# Shaping a minibinder for a bacterial DNA repair methyltransferase

The target is methylated-DNA--[protein]-cysteine S-methyltransferase from a candidate division WOR-3 bacterium.

Target sequence: MENKLFYRSFKTKLGRMGIVWNEKDRRVKIIEMMLVDSSLNSVKKRYPEILIGRNKIIEKTIEDIKSSLCGRSVKFNIKILELSKLSGFQKKVLIFITKIPPGQTMTYGEVARKLGFPNAARAIGQALAKNPFPIIIPCHRVVKSNKNIGGFKGGVALKKKLLIIERRASLLHPL

Starting binder: SRFYRKAAAILKGIDDLSIDELNDLMDRIEERVAQINERIDEIPPGSPESKALTRLLKKLFSFMIMIDDQLHQ

Here is the predicted structure of the unmutated complex.
């Protein structure tokens, strides 16, 4: 009944990030991740009624994000992501790419083929460009080719850093 | 409030603050703003306490903007 939107920012090794979440009837849903290129003014513009808040589930998620950026293997709870406003196609794409392990990548074409849409690489790219949950849903692991990592919501430099961190960590955790 | 005056004093020297100090201050301000929002939710809207806390929130949010701008330079 009472719908409130909350924001919290947090420092990471890659810069300061943020999370927007909804609380309704004691349930928590993450609405959007803000990467290092997002300003507080841009958050307020998108969510004029946003409140600064705190929540145990969100604090746990922040700890998990920080751990993943240090190269640790983390399994995020995707049940707390607000997926209901995503198209059926985008939801299917985002859920599928959660299966790509850290240290590995897939091309847009490979994702399209694995989902049964072999000619839809451009549509995969559009769906990933609008991913509200970067890091948690690892859209950075989908690339144009082995030599061209492609674009990323937080910028190409951040995408490169994420891939390097994950590749180095995968070499330390065989199997 | 005492927290507000301490934060204001620190921010007079914002250009001399390190990235770590800016992030630490932001974390402290966000925690205090979250506490204030919880308190406002517990008291009657429009009460003298609610109005005073709302004014404090506006001041603290302006500090968050200052820190965020400095971090994005």
């Amino acid at each position: 009944m009472e719908n409130k939107l909350f924001y919290r920012s947090f420092k990471t090794k890659l810069g300061r990030m943020g999370i927007v979440w909804n609380e309704k009837d004691r349930r928590v849903k993450i609405i959007e991740m803000m990467l290092v290129d997002s300003s507080l003014n841009s958050v307020k513009k998108r969510y004029p009624e946003i409140l600064i808040g705190r929540n145990k589930i969100i604090e746990k998620t922040i700890e998990d994000i920080k751990s993943s950026l240090c190269g640790r293997s983390v399994k995020f709870n995707i049940k707390i992501l607000e997926l209901s406003k995503l198209s059926g196609f985008q939801k299917k794409v985002l859920i599928f790419i959660t299966k790509i392990p850290p240290g590995q990548t897939m091309t847009y074409g490979e994702v399209a083929r694995k989902l049964g849409f072999p000619n839809a690489a451009r549509a995969i790219g559009q769906a990933l460009a609008k991913n509200p949950f970067p890091i948690i849903i690892p859209c950075h692991r989908v690339v144009k080719s082995n030599k061209n990592i492609g674009g990323f919501k937080g910028g190409v430099a951040l995408k490169k850093k994420l891939l390097i961190i994950e590749r180095r960590a995968s070499l330390l955790h065989p199997l | 409030s005492r927290f507000y005056r301490k934060a204001a004093a620190i921010l007079k020297g914002i250009d001399d603050l390190s990235i770590d100090e800016l992030n630490d201050l932001m974390d402290r301000i966000e925690e205090r703003v979250a506490q204030i929002n919880e308190r406002i939710d517990e008291i009657p809207p429009g009460s003298p306490e609610s109005k005073a806390l709302t004014r404090l929130l506006k001041k603290l949010f302006s500090f968050m903007i200052m820190i965020d701008d400095q971090l994005h330079q």

Every structure here, and every verdict on whether binding rises, falls or holds, is computed rather than measured.

## Helix 2 and the end of helix 3

Does the E30D mutant hold onto the target as well as the starting binder? No, it is predicted to hold on far less well. On binder helix 2, E30 forms a salt bridge with target R8, hydrogen bonds to the side chain and backbone of target S9, and packs against target I52. Aspartate keeps the charge but is one carbon shorter, probably too short for this network, and the mutant has no reliable pose. The starting binder remains the working design.

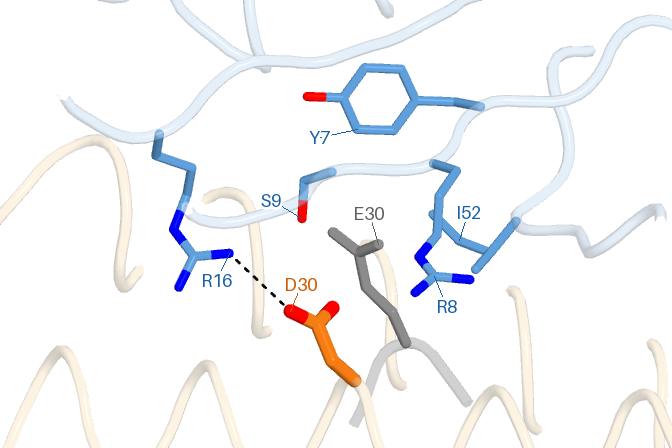
E30D near target R8, S9 and I52, with the old side chain gray, the new one orange and target residues blue. The close-ups each come from a single predicted structure, whose polar contacts are dashed; the text counts only contacts that most of the models share.

Does N37R/H72K bind more tightly than the working design? No, predicted binding is weaker, so the pair is dropped. Binder N37 hydrogen bonds to the backbone of target I52. Arginine trades that bond for packing on target L51 and brings a positive charge close to target K4, whose salt bridge with binder D41 disappears. On helix 3, K72 keeps the histidine's bond to the target's S38 backbone but loses the one to V36. Repulsion at position 37 is a plausible cause, though neither mutation is tested alone.

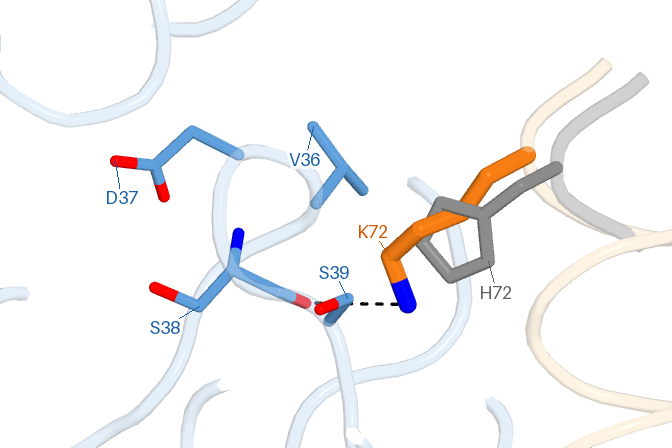
H72K beside target V36, S38 and S39.

How would N37F/M64E/H72S fare? Likely far worse than the working design, which stands. Phenylalanine cannot make N37's hydrogen bond, serine has less reach than H72, and glutamate puts a charge where binder M64 rests against the target's hydrophobic L40 and I52. Any of these could hurt, and no dependable pose emerges to separate them.

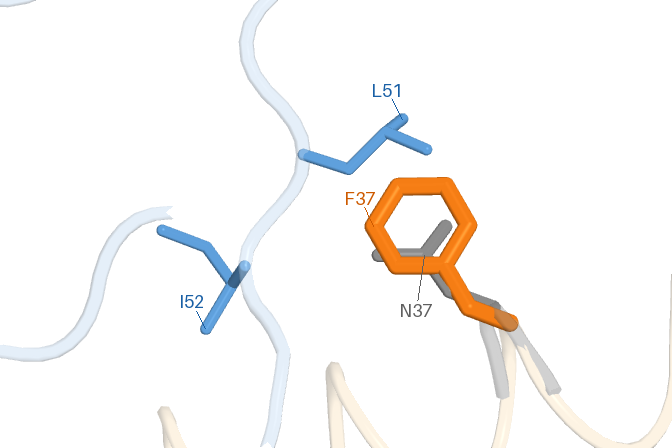
N37F laid onto the earlier design's pose, near target L51 and I52.

Does D68R preserve the binder's grip? No, the predicted grip is much weaker, and the mutation is discarded. D68, on binder helix 3, nestles against target L40 and hydrogen bonds to its backbone. Aspartate is well suited to accepting a bond from a backbone NH, whereas arginine's side chain is a long, positive donor. That mismatch may be why the mutant finds no convincing pose.

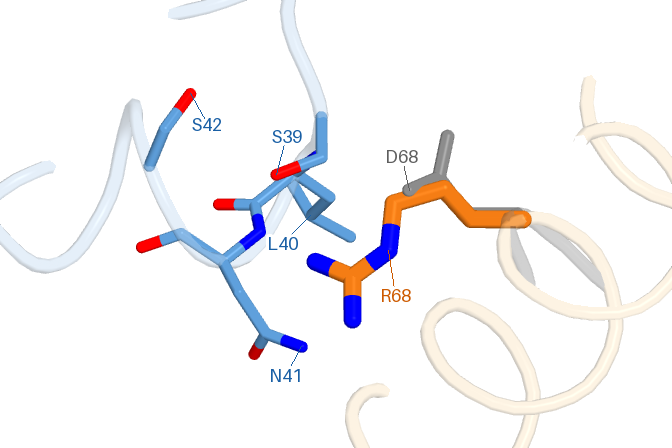
D68R laid onto the earlier design's pose, beside target S39, L40 and N41.

## Facing the target's lysines and arginines

Does N23E tighten binding? No, binding is predicted to be much weaker, with no trustworthy pose, so N23 stays. This asparagine on binder helix 2 lies against target K11 and hydrogen bonds to target R16. An acid looks attractive beside two positive residues, but the site may need the size or hydrogen bonding pattern of a small neutral amide.

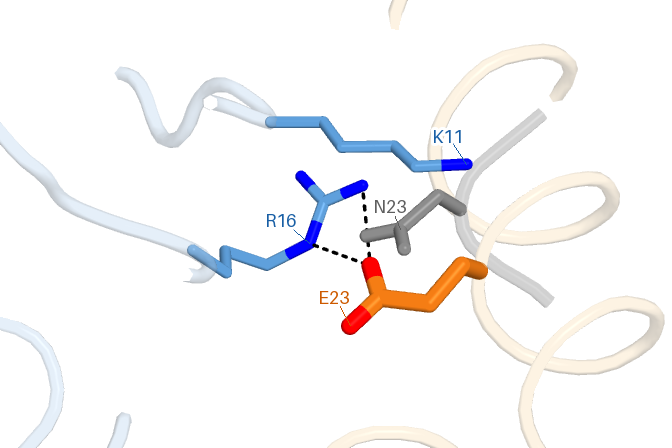
N23E beside target K11 and R16.

Were the binder to carry E31R/Q35F, how would it do? Likely worse, so neither is kept. Binder E31 forms salt bridges with target R8 and R54. Arginine still packs against R54 but gives up both bridges, which probably explains the decline. Binder Q35 only grazes target R54, and the phenylalanine replacing it finds no lasting partner.

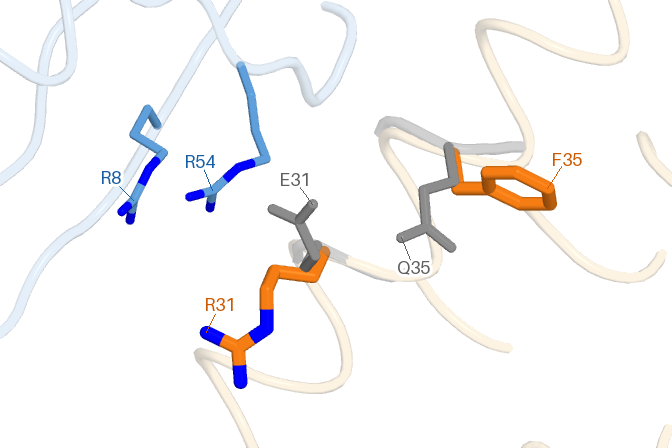
E31R/Q35F near target R8 and R54.

Does E31V/I65V hold on as well as the working design? No, its predicted hold is far poorer, and it is set aside without a reliable pose. Valine at 31 again removes the charge that pairs with the target's arginines, while valine at 65 shortens a helix 3 side chain that leans on target L40. Their separate costs are unknown.

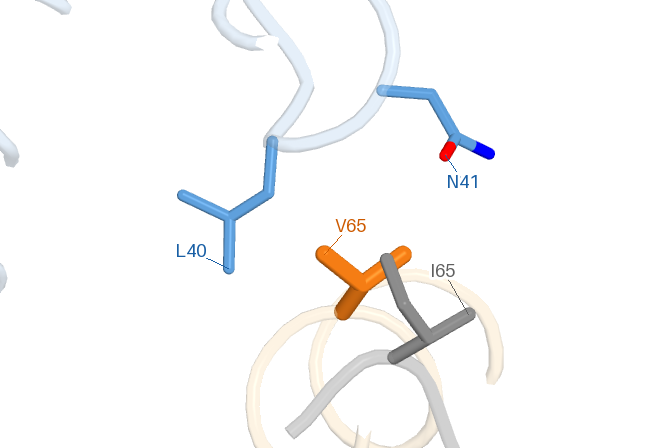
I65V near target L40 and N41.

## Around target L40 and I52

Does F61M bind more tightly? Yes, predicted binding improves, and this mutant becomes the working design. On binder helix 3, F61 packs against target L40 and K44. Methionine keeps K44 and picks up I52 in place of L40, while binder I65 also eases away from L40. A flexible hydrophobic chain may fit this surface better than a rigid ring.

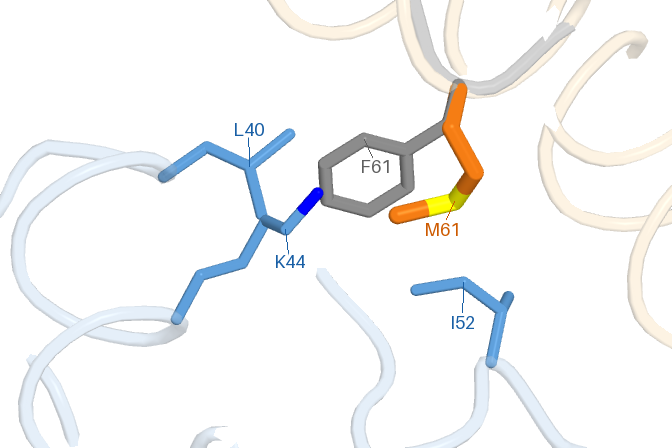
F61M among target L40, K44 and I52.

How would I65K compare with this working design? Likely much worse, so I65 is retained. The isoleucine now only brushes target L40, N41 and K44, and lysine makes no stable contact. The damage appears nearby: binder M61 loses target I52, and binder D68 loses both its packing and its hydrogen bond at target L40. A positive charge near target K44 may be unsettling helix 3.

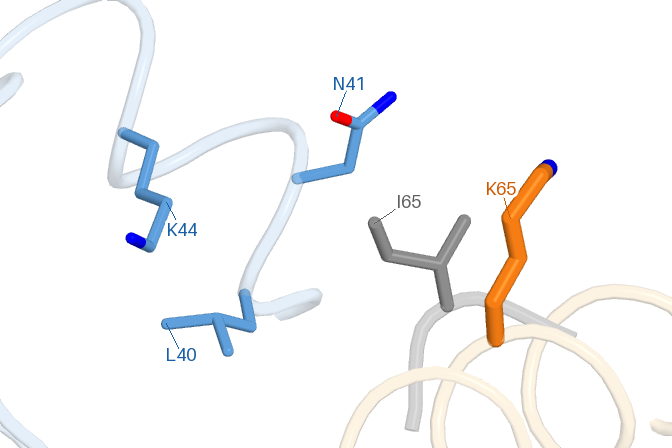
I65K near target L40, N41 and K44.

Does V33S/H72K hold on as well? Yes, and it is predicted to do even better, so both mutations join the working design. On helix 2, serine touches target I52 as valine did. K72 keeps the bond to the target's S38 backbone and packs on S38 and S39, though the bond to V36 goes. Elsewhere, binder E30 gains a salt bridge with target R16, and binder M61 and I65 regain target L40 as M64 loses it. The binder may be seated slightly better, but neither mutation can claim the credit alone.

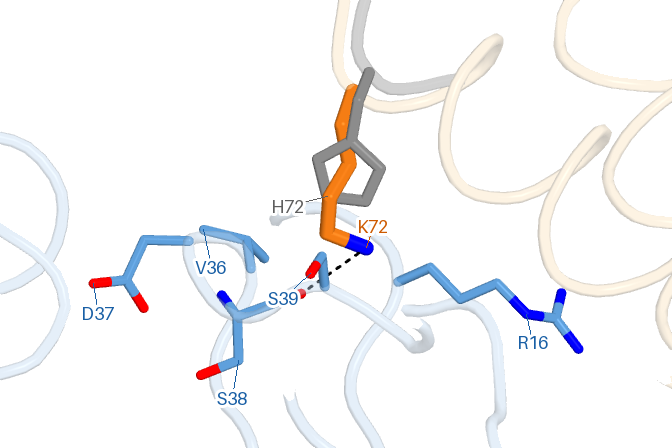
H72K with target R16, V36, S38 and S39.

## The wider bundle and the contact face

Does K12E/S18T/S50H strengthen binding? No, predicted binding is essentially unchanged, and the working design stays as it is. These binder positions lie in helix 1, a loop and helix 3, and none has a lasting target contact before or after. A salt bridge appears between binder D20 and target K11, without evident benefit.

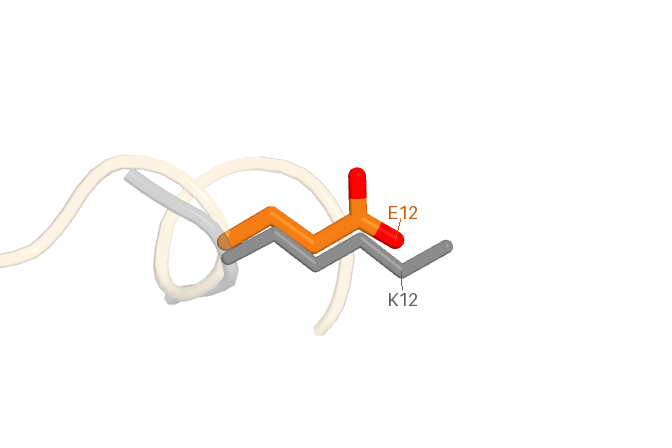
K12E, with no target residue close enough to draw.

How would S33H/M61F/D68G fare? Likely far worse, with no credible pose, so it is abandoned. Histidine adds bulk against target I52, phenylalanine undoes the helpful methionine, and glycine removes the side chain that bonds to the target's L40 backbone. Glycine may also loosen helix 3. All three could contribute.

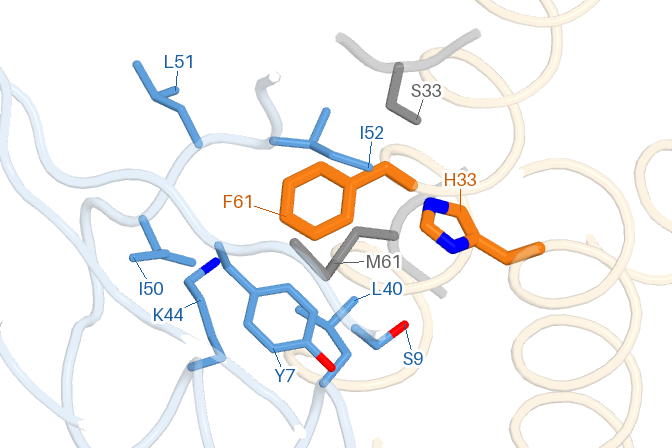
M61F and S33H near target L40, K44 and I52.

Does N23Q keep the same hold? No, it is predicted to hold on less well, and N23 stays. Glutamine still packs on target K11 and hydrogen bonds to target R16, but a further bond to R16, involving the backbone, is lost. Glutamate and glutamine are both a carbon longer than asparagine, which suggests that length matters here.

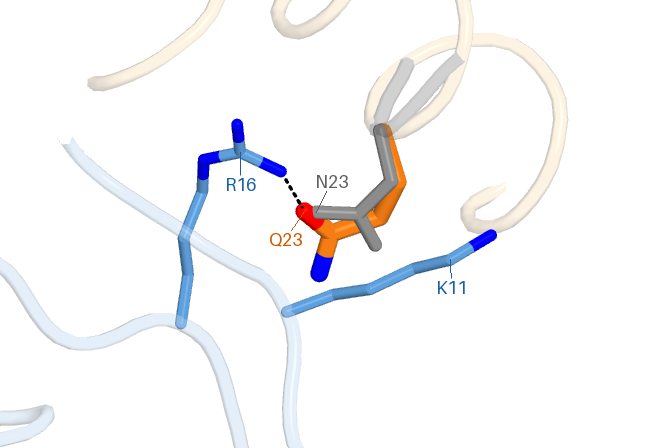
N23Q beside target K11 and R16.

Does M64A bind more tightly? No, predicted binding is about the same, and the mutation is not adopted here. Binder M64 packs on target I52, whereas alanine scarcely reaches target I52 or L40. The methionine's contact seems dispensable in this design.

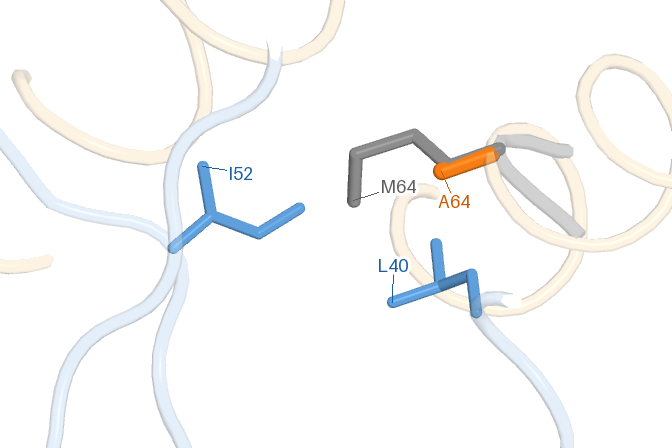
M64A facing target L40 and I52.

Were the binder to carry D27Y/A34Y/N37V, how would it do? Likely far worse, and it is not kept. On helix 2, the mutations remove D27's salt bridge with target R16 and N37's bond to the target's I52 backbone, and put a large ring where A34 sits against target G53 and R54. The modelled binder moves to a different site, with Y34 and V37 around target I164 and Y27 without a steady partner. Lost polar contacts and crowding could both drive the move.

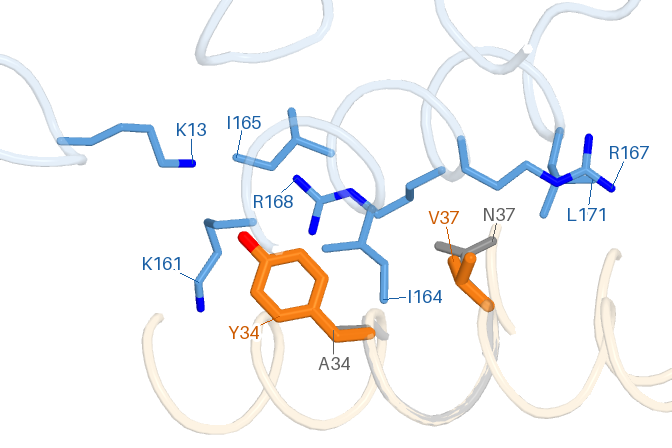
A34Y and N37V near target K161, I164, I165, R167, R168 and L171, with the old binder laid onto the new pose.

Does G13N/L57A/M64A hold on as well as the working design? Yes, and it is predicted to hold better, so all three are carried forward. Binder positions 13, in a loop, and 57, in helix 3, make no steady target contact in either form, and A64 again only skims target L40 and I52. Binder D20, M61 and I65 gain contacts with target K11, I50 and K44, respectively, while binder K72 loses target S39. Since M64A alone is neutral, the gain probably involves G13N or L57A, perhaps through the binder's own packing, though the contacts do not settle this.

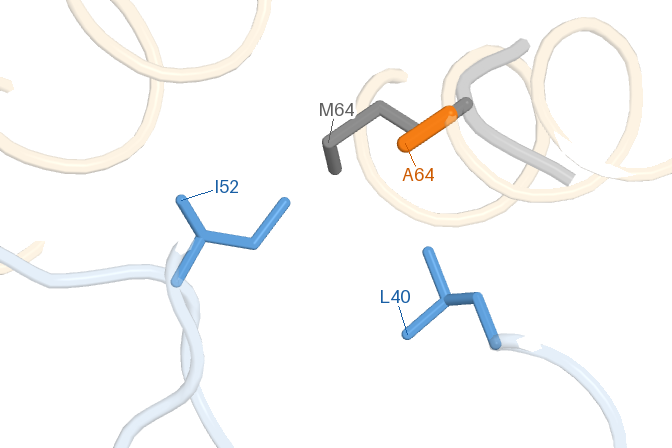
M64A beside target L40 and I52.

Does E30V bind more tightly? No, predicted binding is weaker, so E30 remains. Valine preserves packing on target R8 and I52 but loses the salt bridges to target R8 and R16 and the hydrogen bonds to target S9. Together with E30D, this suggests the position needs both glutamate's charge and its reach.

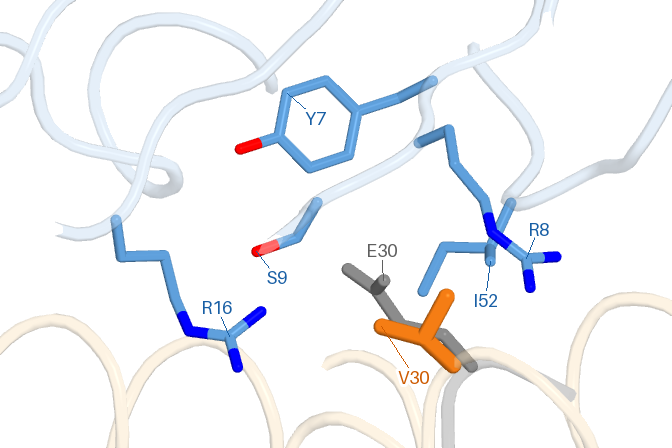
E30V near target R8, S9, R16 and I52.

## What this target wants

The best design carries G13N/V33S/L57A/F61M/M64A/H72K. It is predicted to bind far better than the starting binder, with a confidently modelled interface.

Final binder: SRFYRKAAAILKNIDDLSIDELNDLMDRIEERSAQINERIDEIPPGSPESKALTRLAKKLMSFAIMIDDQLKQ

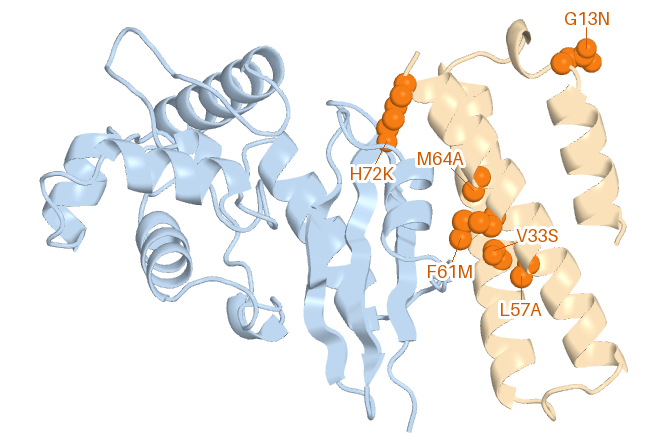
The final complex, with the target pale blue, the binder pale orange and side chains that differ from the start as orange spheres.

On binder helix 2, the predictions favor acids facing the target's positive residues: E30 against R8 and R16, E31 against R8 and R54, and D20, D27, E38 and D41 along the same face. They also favor asparagine at 23 over either longer replacement. Small residues at 33 and 34 and a hydrogen bonding N37 suit the target's I52 to R54 loop, although those positions are only tested in combinations.

On binder helix 3, they favor flexible, hydrophobic M61 against target I50 and I52, I65 beside target L40, and D68 bonding to the L40 backbone. K72 suits the target's S38 loop, and alanine is enough at 64.

The predictions argue against shortening or neutralizing E30 and against positive charge at 65 or 68. Less certainly, they also disfavor positive charge at 31 or 37 and bulky rings at 33, 34 or 37.